Q: The target is a DUF1508 domain-containing protein from Porticoccus: MSSSYELHKDNEGAFNFSLKTEDGETILVSKPYFSKGSAINDISELQHICNYENNYQRNVSDGNEHYFELQTPRRKIIGTSPMFSSAESMENAIGLAKSVGTTKVINTH

The starting binder is this nanobody: QLQLVESGGGLVQAGGSMRLSCAASRNIWLYDVGWHRQAPGKQRELVAKIFLRYPDYADSVKGRFTISRDNTKNTVYLQMNSLKVEDTAVYYCAATEPSSTETYWGQGTQVTVSS

Predicted structure:
């Protein structure tokens, strides 16, 4: 088993992808796309930029939960993480995103 | 198991306003959360949905309804303004994780708009 991008179409015809660990845990999810091609293009960009530290924006919610947003160099948000109860857990997830975001495995549903 | 509970429905005069709430039993940050409605004799229809910070609206409610969320309360809101008799329906909250086909539904709340 390996890490993968999971591409899904919702009931309204919009596409979303998520990056998942080999155990099936969600690392990040995309914004919605109107076309499959746009989603696949952004998966390709994510694969190329996920290893660069400066592309990760760290955030703290009003409920004191931590999450990150992965951005292109032009600051377009291309992935959003789950909420973490600590900054350490969030940083571990960023490290994981850097290491597995280069996966070439894309599963379309 | 995700549970959704709607509240805020009732009777309102045409032209009035009402806010619906959908409280989730756990964090719904990554869920696509929406409001659907079903009038008597009609099919259930999407009214509004929100994913992260990205709302989407049916044409019939654009400019009158606003969907929003408060993640500290695991709650999604539908602010309904300039209500019309044709907005009368049972309103249901629904949530779907984007990587899943499973949709969780609330039990619904009645909205009745009188002329």
């Amino acid at each position: 088993m390996s890490s993968s991008y999971e591409l899904h179409k919702d009931n309204e015809g919009a596409f979303n992808f998520s990056l998942k660990t080999e155990d099936g845990e969600t690392i990040l999810v995309s914004k919605p796309y109107f076309s499959k091609g746009s989603a696949i293009n952004d998966i390709s960009e994510l694969q190329h930029i996920c290893n660069y530290e400066n592309n990760y924006q760290r955030n703290v919610s009003d409920g004191n939960e931590h999450y990150f947003e992965l951005q292109t160099p032009r600051r377009k948000i291309i992935g959003t993480s789950p909420m973490f109860s600590s900054a350490e857990s969030m940083e571990n997830a960023i490290g994981l995103a850097k290491s597995v975001g280069t996966t070439k495995v894309i599963n379309t549903h | 198991q995700l549970q959704l509970v709607e509240s805020g429905g009732g009777l309102v005069q045409a032209g009035g306003s009402m806010r619906l709430s959908c409280a989730a039993s756990r964090n719904i940050w990554l869920y696509d959360v929406g409001w659907h409605r079903q009038a008597p004799g009609k099919q259930r229809e999407l009214v509004a949905k929100i994913f992260l910070r990205y709302p989407d609206y049916a044409d019939s409610v654009k400019g009158r309804f606003t969907i929003s969320r408060d993640n500290t309360k695991n709650t999604v809101y539908l602010q309904m303004n300039s209500l019309k008799v044709e907005d009368t329906a049972v309103y249901y909250c629904a949530a779907t994780e984007p990587s899943s086909t499973e949709t969780y539904w609330g039990q619904g709340t009645q909205v009745t708009v009188s002329s």

A: All structures and binding outcomes here are computed predictions, not measurements.

Q: How does S99→Q, in the binder's CDR3, change affinity for the target?

A: Predicted affinity stays about the same. Serine rests against target H8 and hydrogen-bonds to K20. Glutamine touches target E6 and H8 and trades the K20 bond for bonds to H8, N16, S18 and the E6 backbone. These may only repay the cost of shedding water and ordering a longer side chain. The start remains the running best.

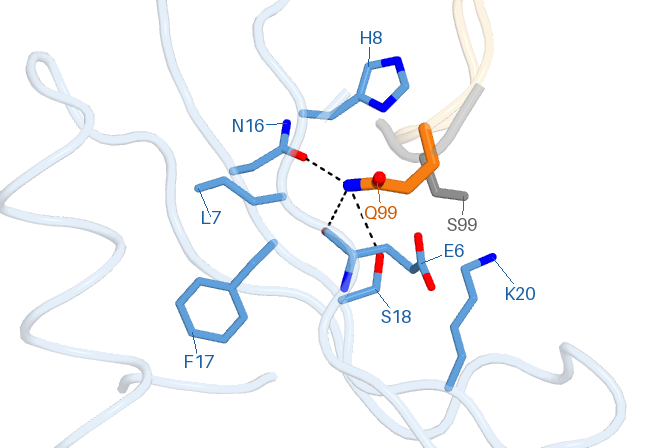
S99→Q, with the old side chain gray, the new one orange, and target residues including E6, H8, N16, S18 and K20 blue. Only one of the repeated predictions is pictured each time, with dashes for its possible hydrogen bonds; the discussion ignores those that don't recur across predictions.

Q: True or false: with P98→Y in CDR3, the binder no longer binds as well as the running best.

A: False; it is predicted to bind better. Proline only grazes target H8 and N16. Tyrosine lies against target N16, S18 and V29, hydrogen-bonding to S18 and the backbone of F17 and S18. A ring with a polar tip seems to suit this partly polar strand surface. Y98 is carried forward.

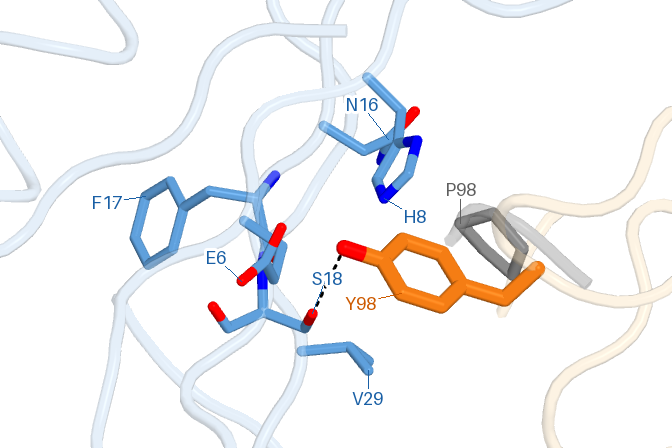
P98→Y beside target H8, N16, F17, S18 and V29.

Q: Suppose R53→L were present in CDR2. Would this become a poorer binder?

A: No, it is modelled as about equally good. Arginine forms a salt bridge with target E69, while leucine finds no lasting partner, so that bridge apparently adds little. The running best keeps R53.

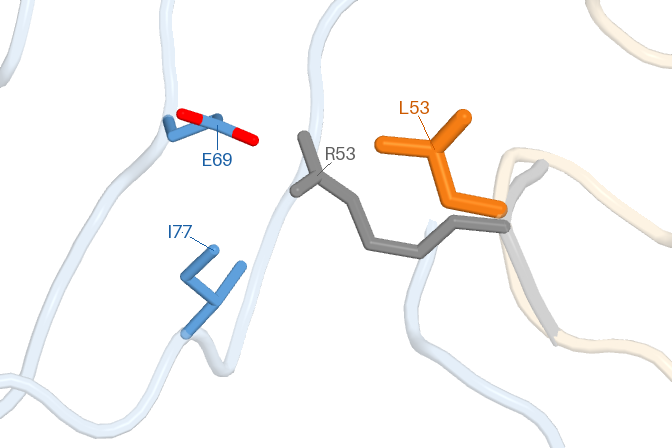
R53→L near target E69 and I77.

Q: How does the neighbouring replacement L52→Q change affinity?

A: It sharply lowers predicted affinity. Leucine sits against target T80, and with glutamine the binder has no reliable placement. A polar amide may be a poor substitute for nonpolar packing here.

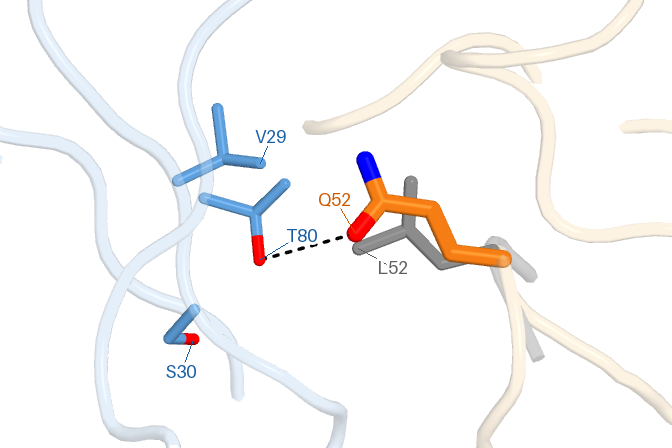
L52→Q near target V29, S30 and T80.

Q: True or false: W29→M, in CDR1, weakens binding relative to the running best.

A: True, and the predicted loss is large. Tryptophan spans target Y67, T80, P82 and M83 and hydrogen-bonds to the S81 backbone. Methionine yields no trustworthy bound arrangement, suggesting that hydrophobicity alone is insufficient.

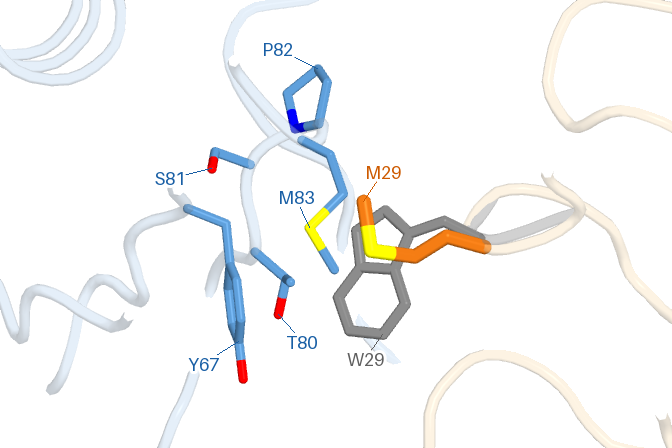
W29→M, overlaid on the earlier design's pose, with target Y67, T80, S81, P82 and M83.

Q: Suppose CDR3 carried S99→Y. Would binding suffer?

A: Yes, severely, the predictions say. In the running best, serine simply contacts target H8. With tyrosine the binding mode becomes uncertain; perhaps another large ring cannot fit beside the binder's Y98.

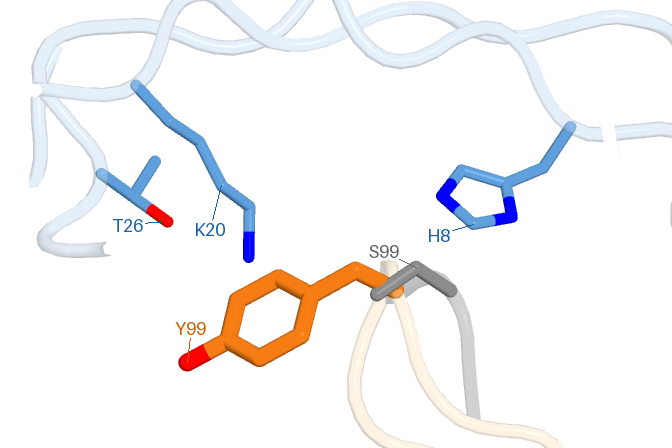
S99→Y near target H8, K20 and T26.

Q: What does W29→V in CDR1 do to affinity?

A: Computed affinity falls steeply, and no dependable complex emerges. Short, branched valine presumably cannot cover the target patch from Y67 to M83, and its side chain cannot donate tryptophan's hydrogen bond to S81.

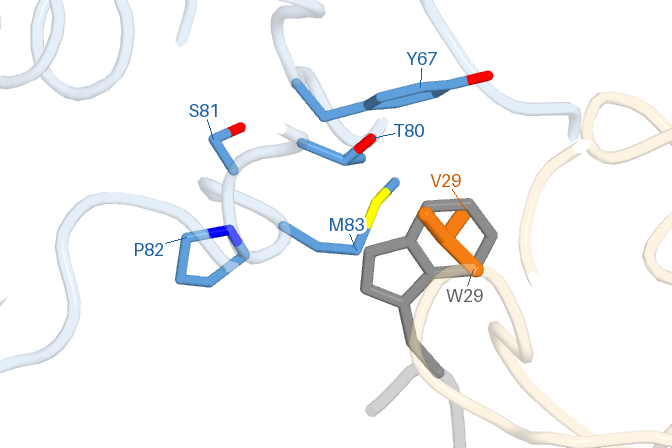
W29→V beside target Y67, T80, S81, P82 and M83.

Q: True or false: with Y54→F in CDR2, the variant binds less well than the running best.

A: True, according to the predictions. Both rings lie against target K31 and P32, so the local contacts don't explain the hydroxyl's value. Elsewhere, binder L52 gains contact with target V29, while binder K49 stops packing against target E12.

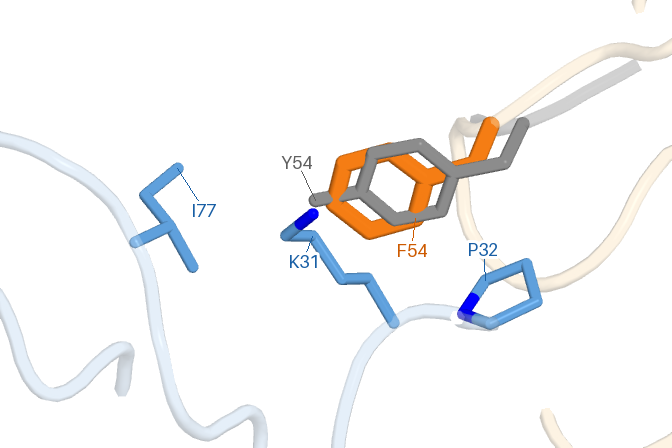
Y54→F near target K31, P32 and I77.

Q: Suppose it were Y54→M instead. Would that make a poorer binder?

A: Yes, a poorer one is expected. Methionine keeps contact with target K31 but loses P32, and binder K49 loses its salt bridge to target D10. Since phenylalanine also falls short, both ring and hydroxyl may matter. Y54 stays.

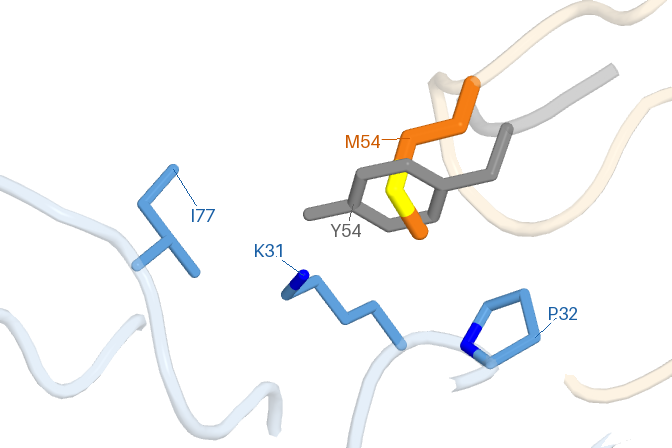
Y54→M near target K31, P32 and I77.

Q: How does W29→A in CDR1 affect affinity?

A: Predicted affinity drops a long way, and the binder's position is uncertain. A lone methyl group probably leaves bare the target surface that tryptophan covers around Y67 and P82.

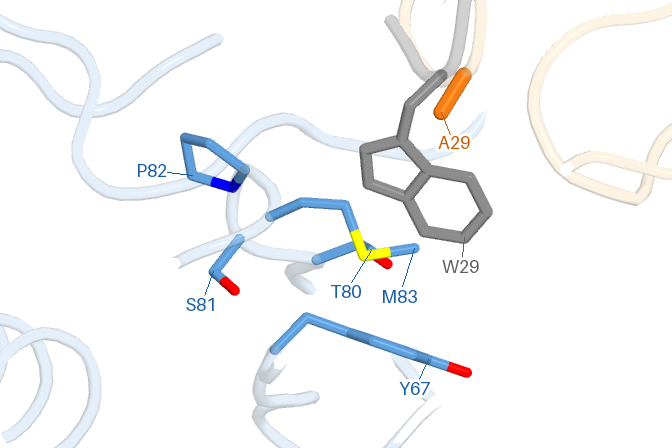
W29→A, superimposed on the earlier design's pose, with target Y67, T80, S81, P82 and M83.

Q: True or false: W29→Q leaves the binder weaker than the running best.

A: True; modelled binding is far weaker, with no convincing placement. Glutamine could in principle donate a hydrogen bond to target S81, but it lacks the broad aromatic face, which is likely what all these replacements for tryptophan are missing.

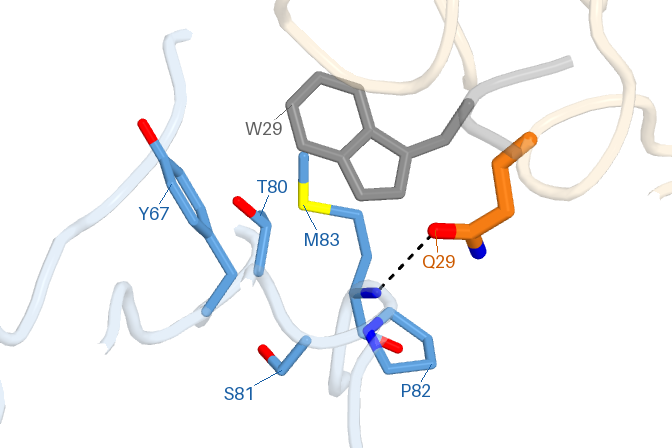
W29→Q beside target Y67, T80, S81, P82 and M83.

Q: Suppose S99→G were present in CDR3. Would the binder be poorer?

A: Yes, far poorer in the predictions, with no clear binding mode. Glycine removes the side chain that meets target H8 and may loosen the loop. Together with tyrosine and glutamine, this suggests a need for a modest polar residue, although glutamine's result comes from a binder without Y98.

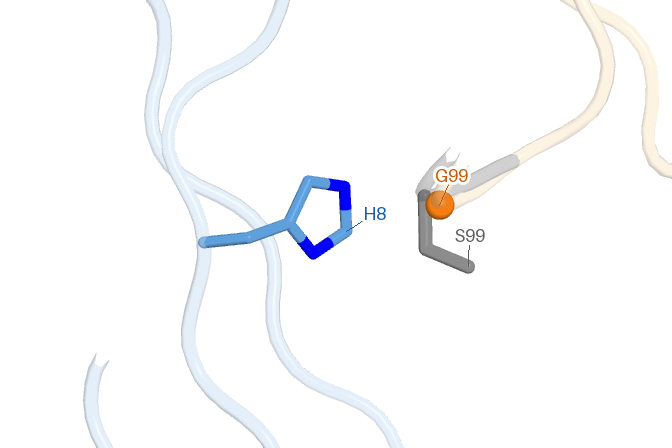
S99→G beside target H8.

Q: How does K49→R, in CDR2, change affinity?

A: It raises predicted affinity. Lysine forms salt bridges with target D10 and E12; arginine keeps the D10 bridge and still leans against E12, without bridging to it. Binder D32 also no longer lies close to target E12, so reduced repulsion between these acids may contribute. R49 joins Y98 in the running best.

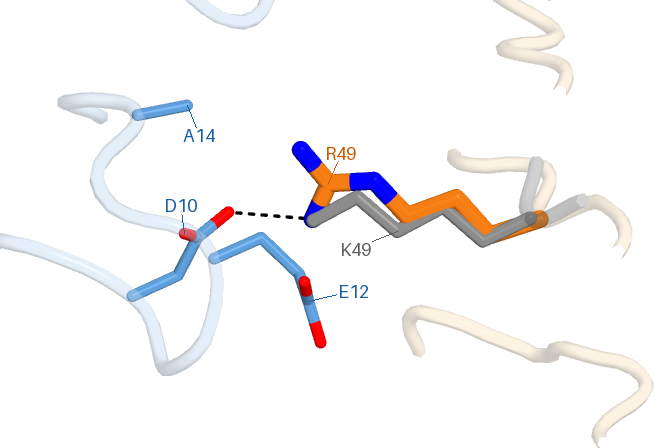
K49→R near target D10, E12 and A14.

Q: True or false: with E97→Y in CDR3, binding falls below that of the running best.

A: False; computed binding improves, and Y97 is kept. Glutamate has no persistent target contact, and tyrosine only brushes target T26, so contacts explain little. Removing a negative charge or shaping the loop might help.

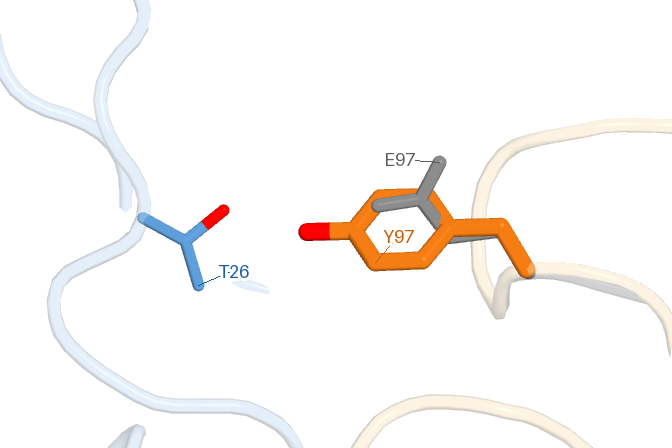
E97→Y near target T26.

Q: Suppose Y98→P restored the starting residue next door. Would this become a poorer binder?

A: Yes, a much poorer one is predicted. Here tyrosine hydrogen-bonds to target S18 and T26 and nestles against both and V29. Proline holds no steady contact, and a regained bond from binder S99 to target K20 evidently cannot compensate. Y98 stays.

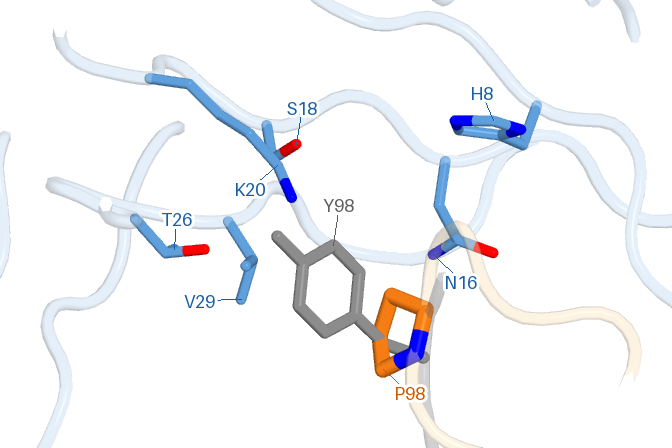
Y98→P near target S18, K20, T26 and V29.

Q: And how does Y97→P change affinity?

A: It greatly lowers expected affinity. Losing a glancing contact with target T26 hardly accounts for that. Proline restricts the backbone and lacks an amide hydrogen, so it may distort CDR3.

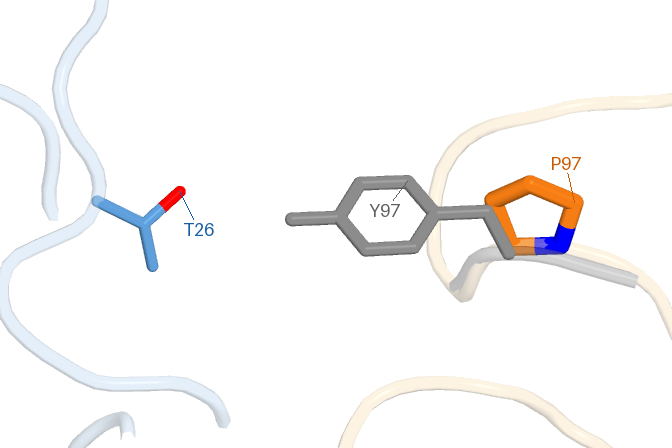
Y97→P near target T26.

Q: True or false: with F51→T in CDR2, the binder no longer matches the running best.

A: True, predicted binding is much weaker. Phenylalanine presses against target V29, whereas threonine merely skims target P32. Binder Y98 also loses its hydrogen bonds to target S18 and T26 and its T26 packing, instead touching N16 and bonding to the S30 backbone. Binder L52 picks up target V29. The F51 ring may both cover that valine and help position Y98.

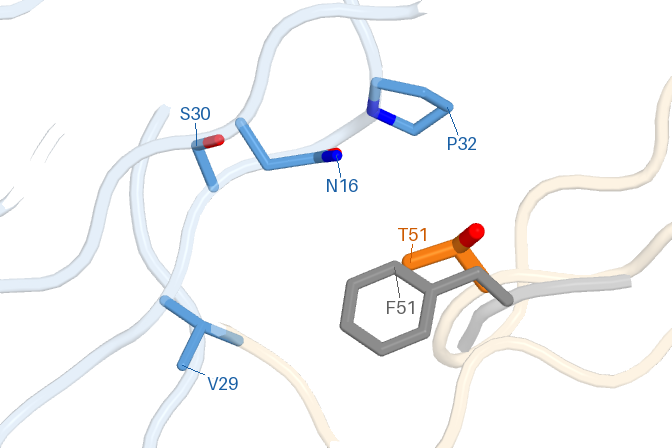
F51→T near target N16, V29, S30 and P32.

Q: Which variant is best overall?

A: The one combining K49→R, E97→Y and P98→Y, predicted to bind far better than the start and with a confidently modelled interface: QLQLVESGGGLVQAGGSMRLSCAASRNIWLYDVGWHRQAPGKQRELVARIFLRYPDYADSVKGRFTISRDNTKNTVYLQMNSLKVEDTAVYYCAATYYSSTETYWGQGTQVTVSS

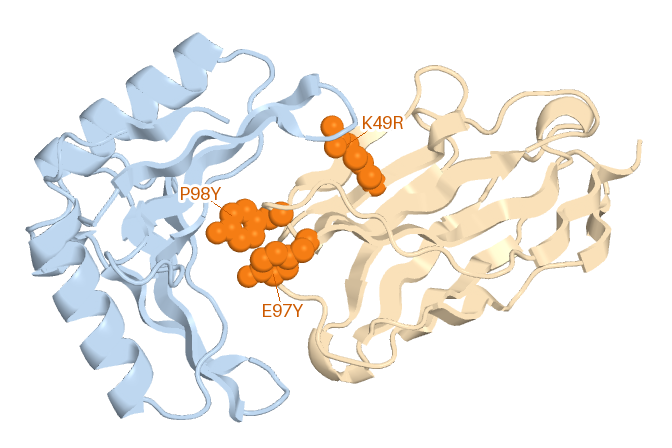
The whole final complex, with the target pale blue, the binder pale orange and side chains that differ from the start as orange spheres.

Q: What does this target want from a binder?

A: The predictions favor aromatic and nonpolar side chains across its strands and adjoining loops. In CDR1, that means tryptophan at 29, covering target Y67, T80, P82 and M83. In CDR2, it means phenylalanine at 51 against target V29, leucine at 52 against target T80, and tyrosine at 54 against target K31 and P32. In CDR3, they favor tyrosine at 98 for packing and hydrogen bonds around target S18, tyrosine at 97 for less clear reasons, and a modest polar residue such as serine at 99.

Among the binder's charges, arginine is preferred to lysine at 49, facing target D10 and E12, while the salt bridge from 53 appears dispensable. The predictions argue against shrinking W29 or F51, putting glutamine at 52, removing the Y54 hydroxyl, placing proline at 97 or 98, and using glycine or tyrosine at 99.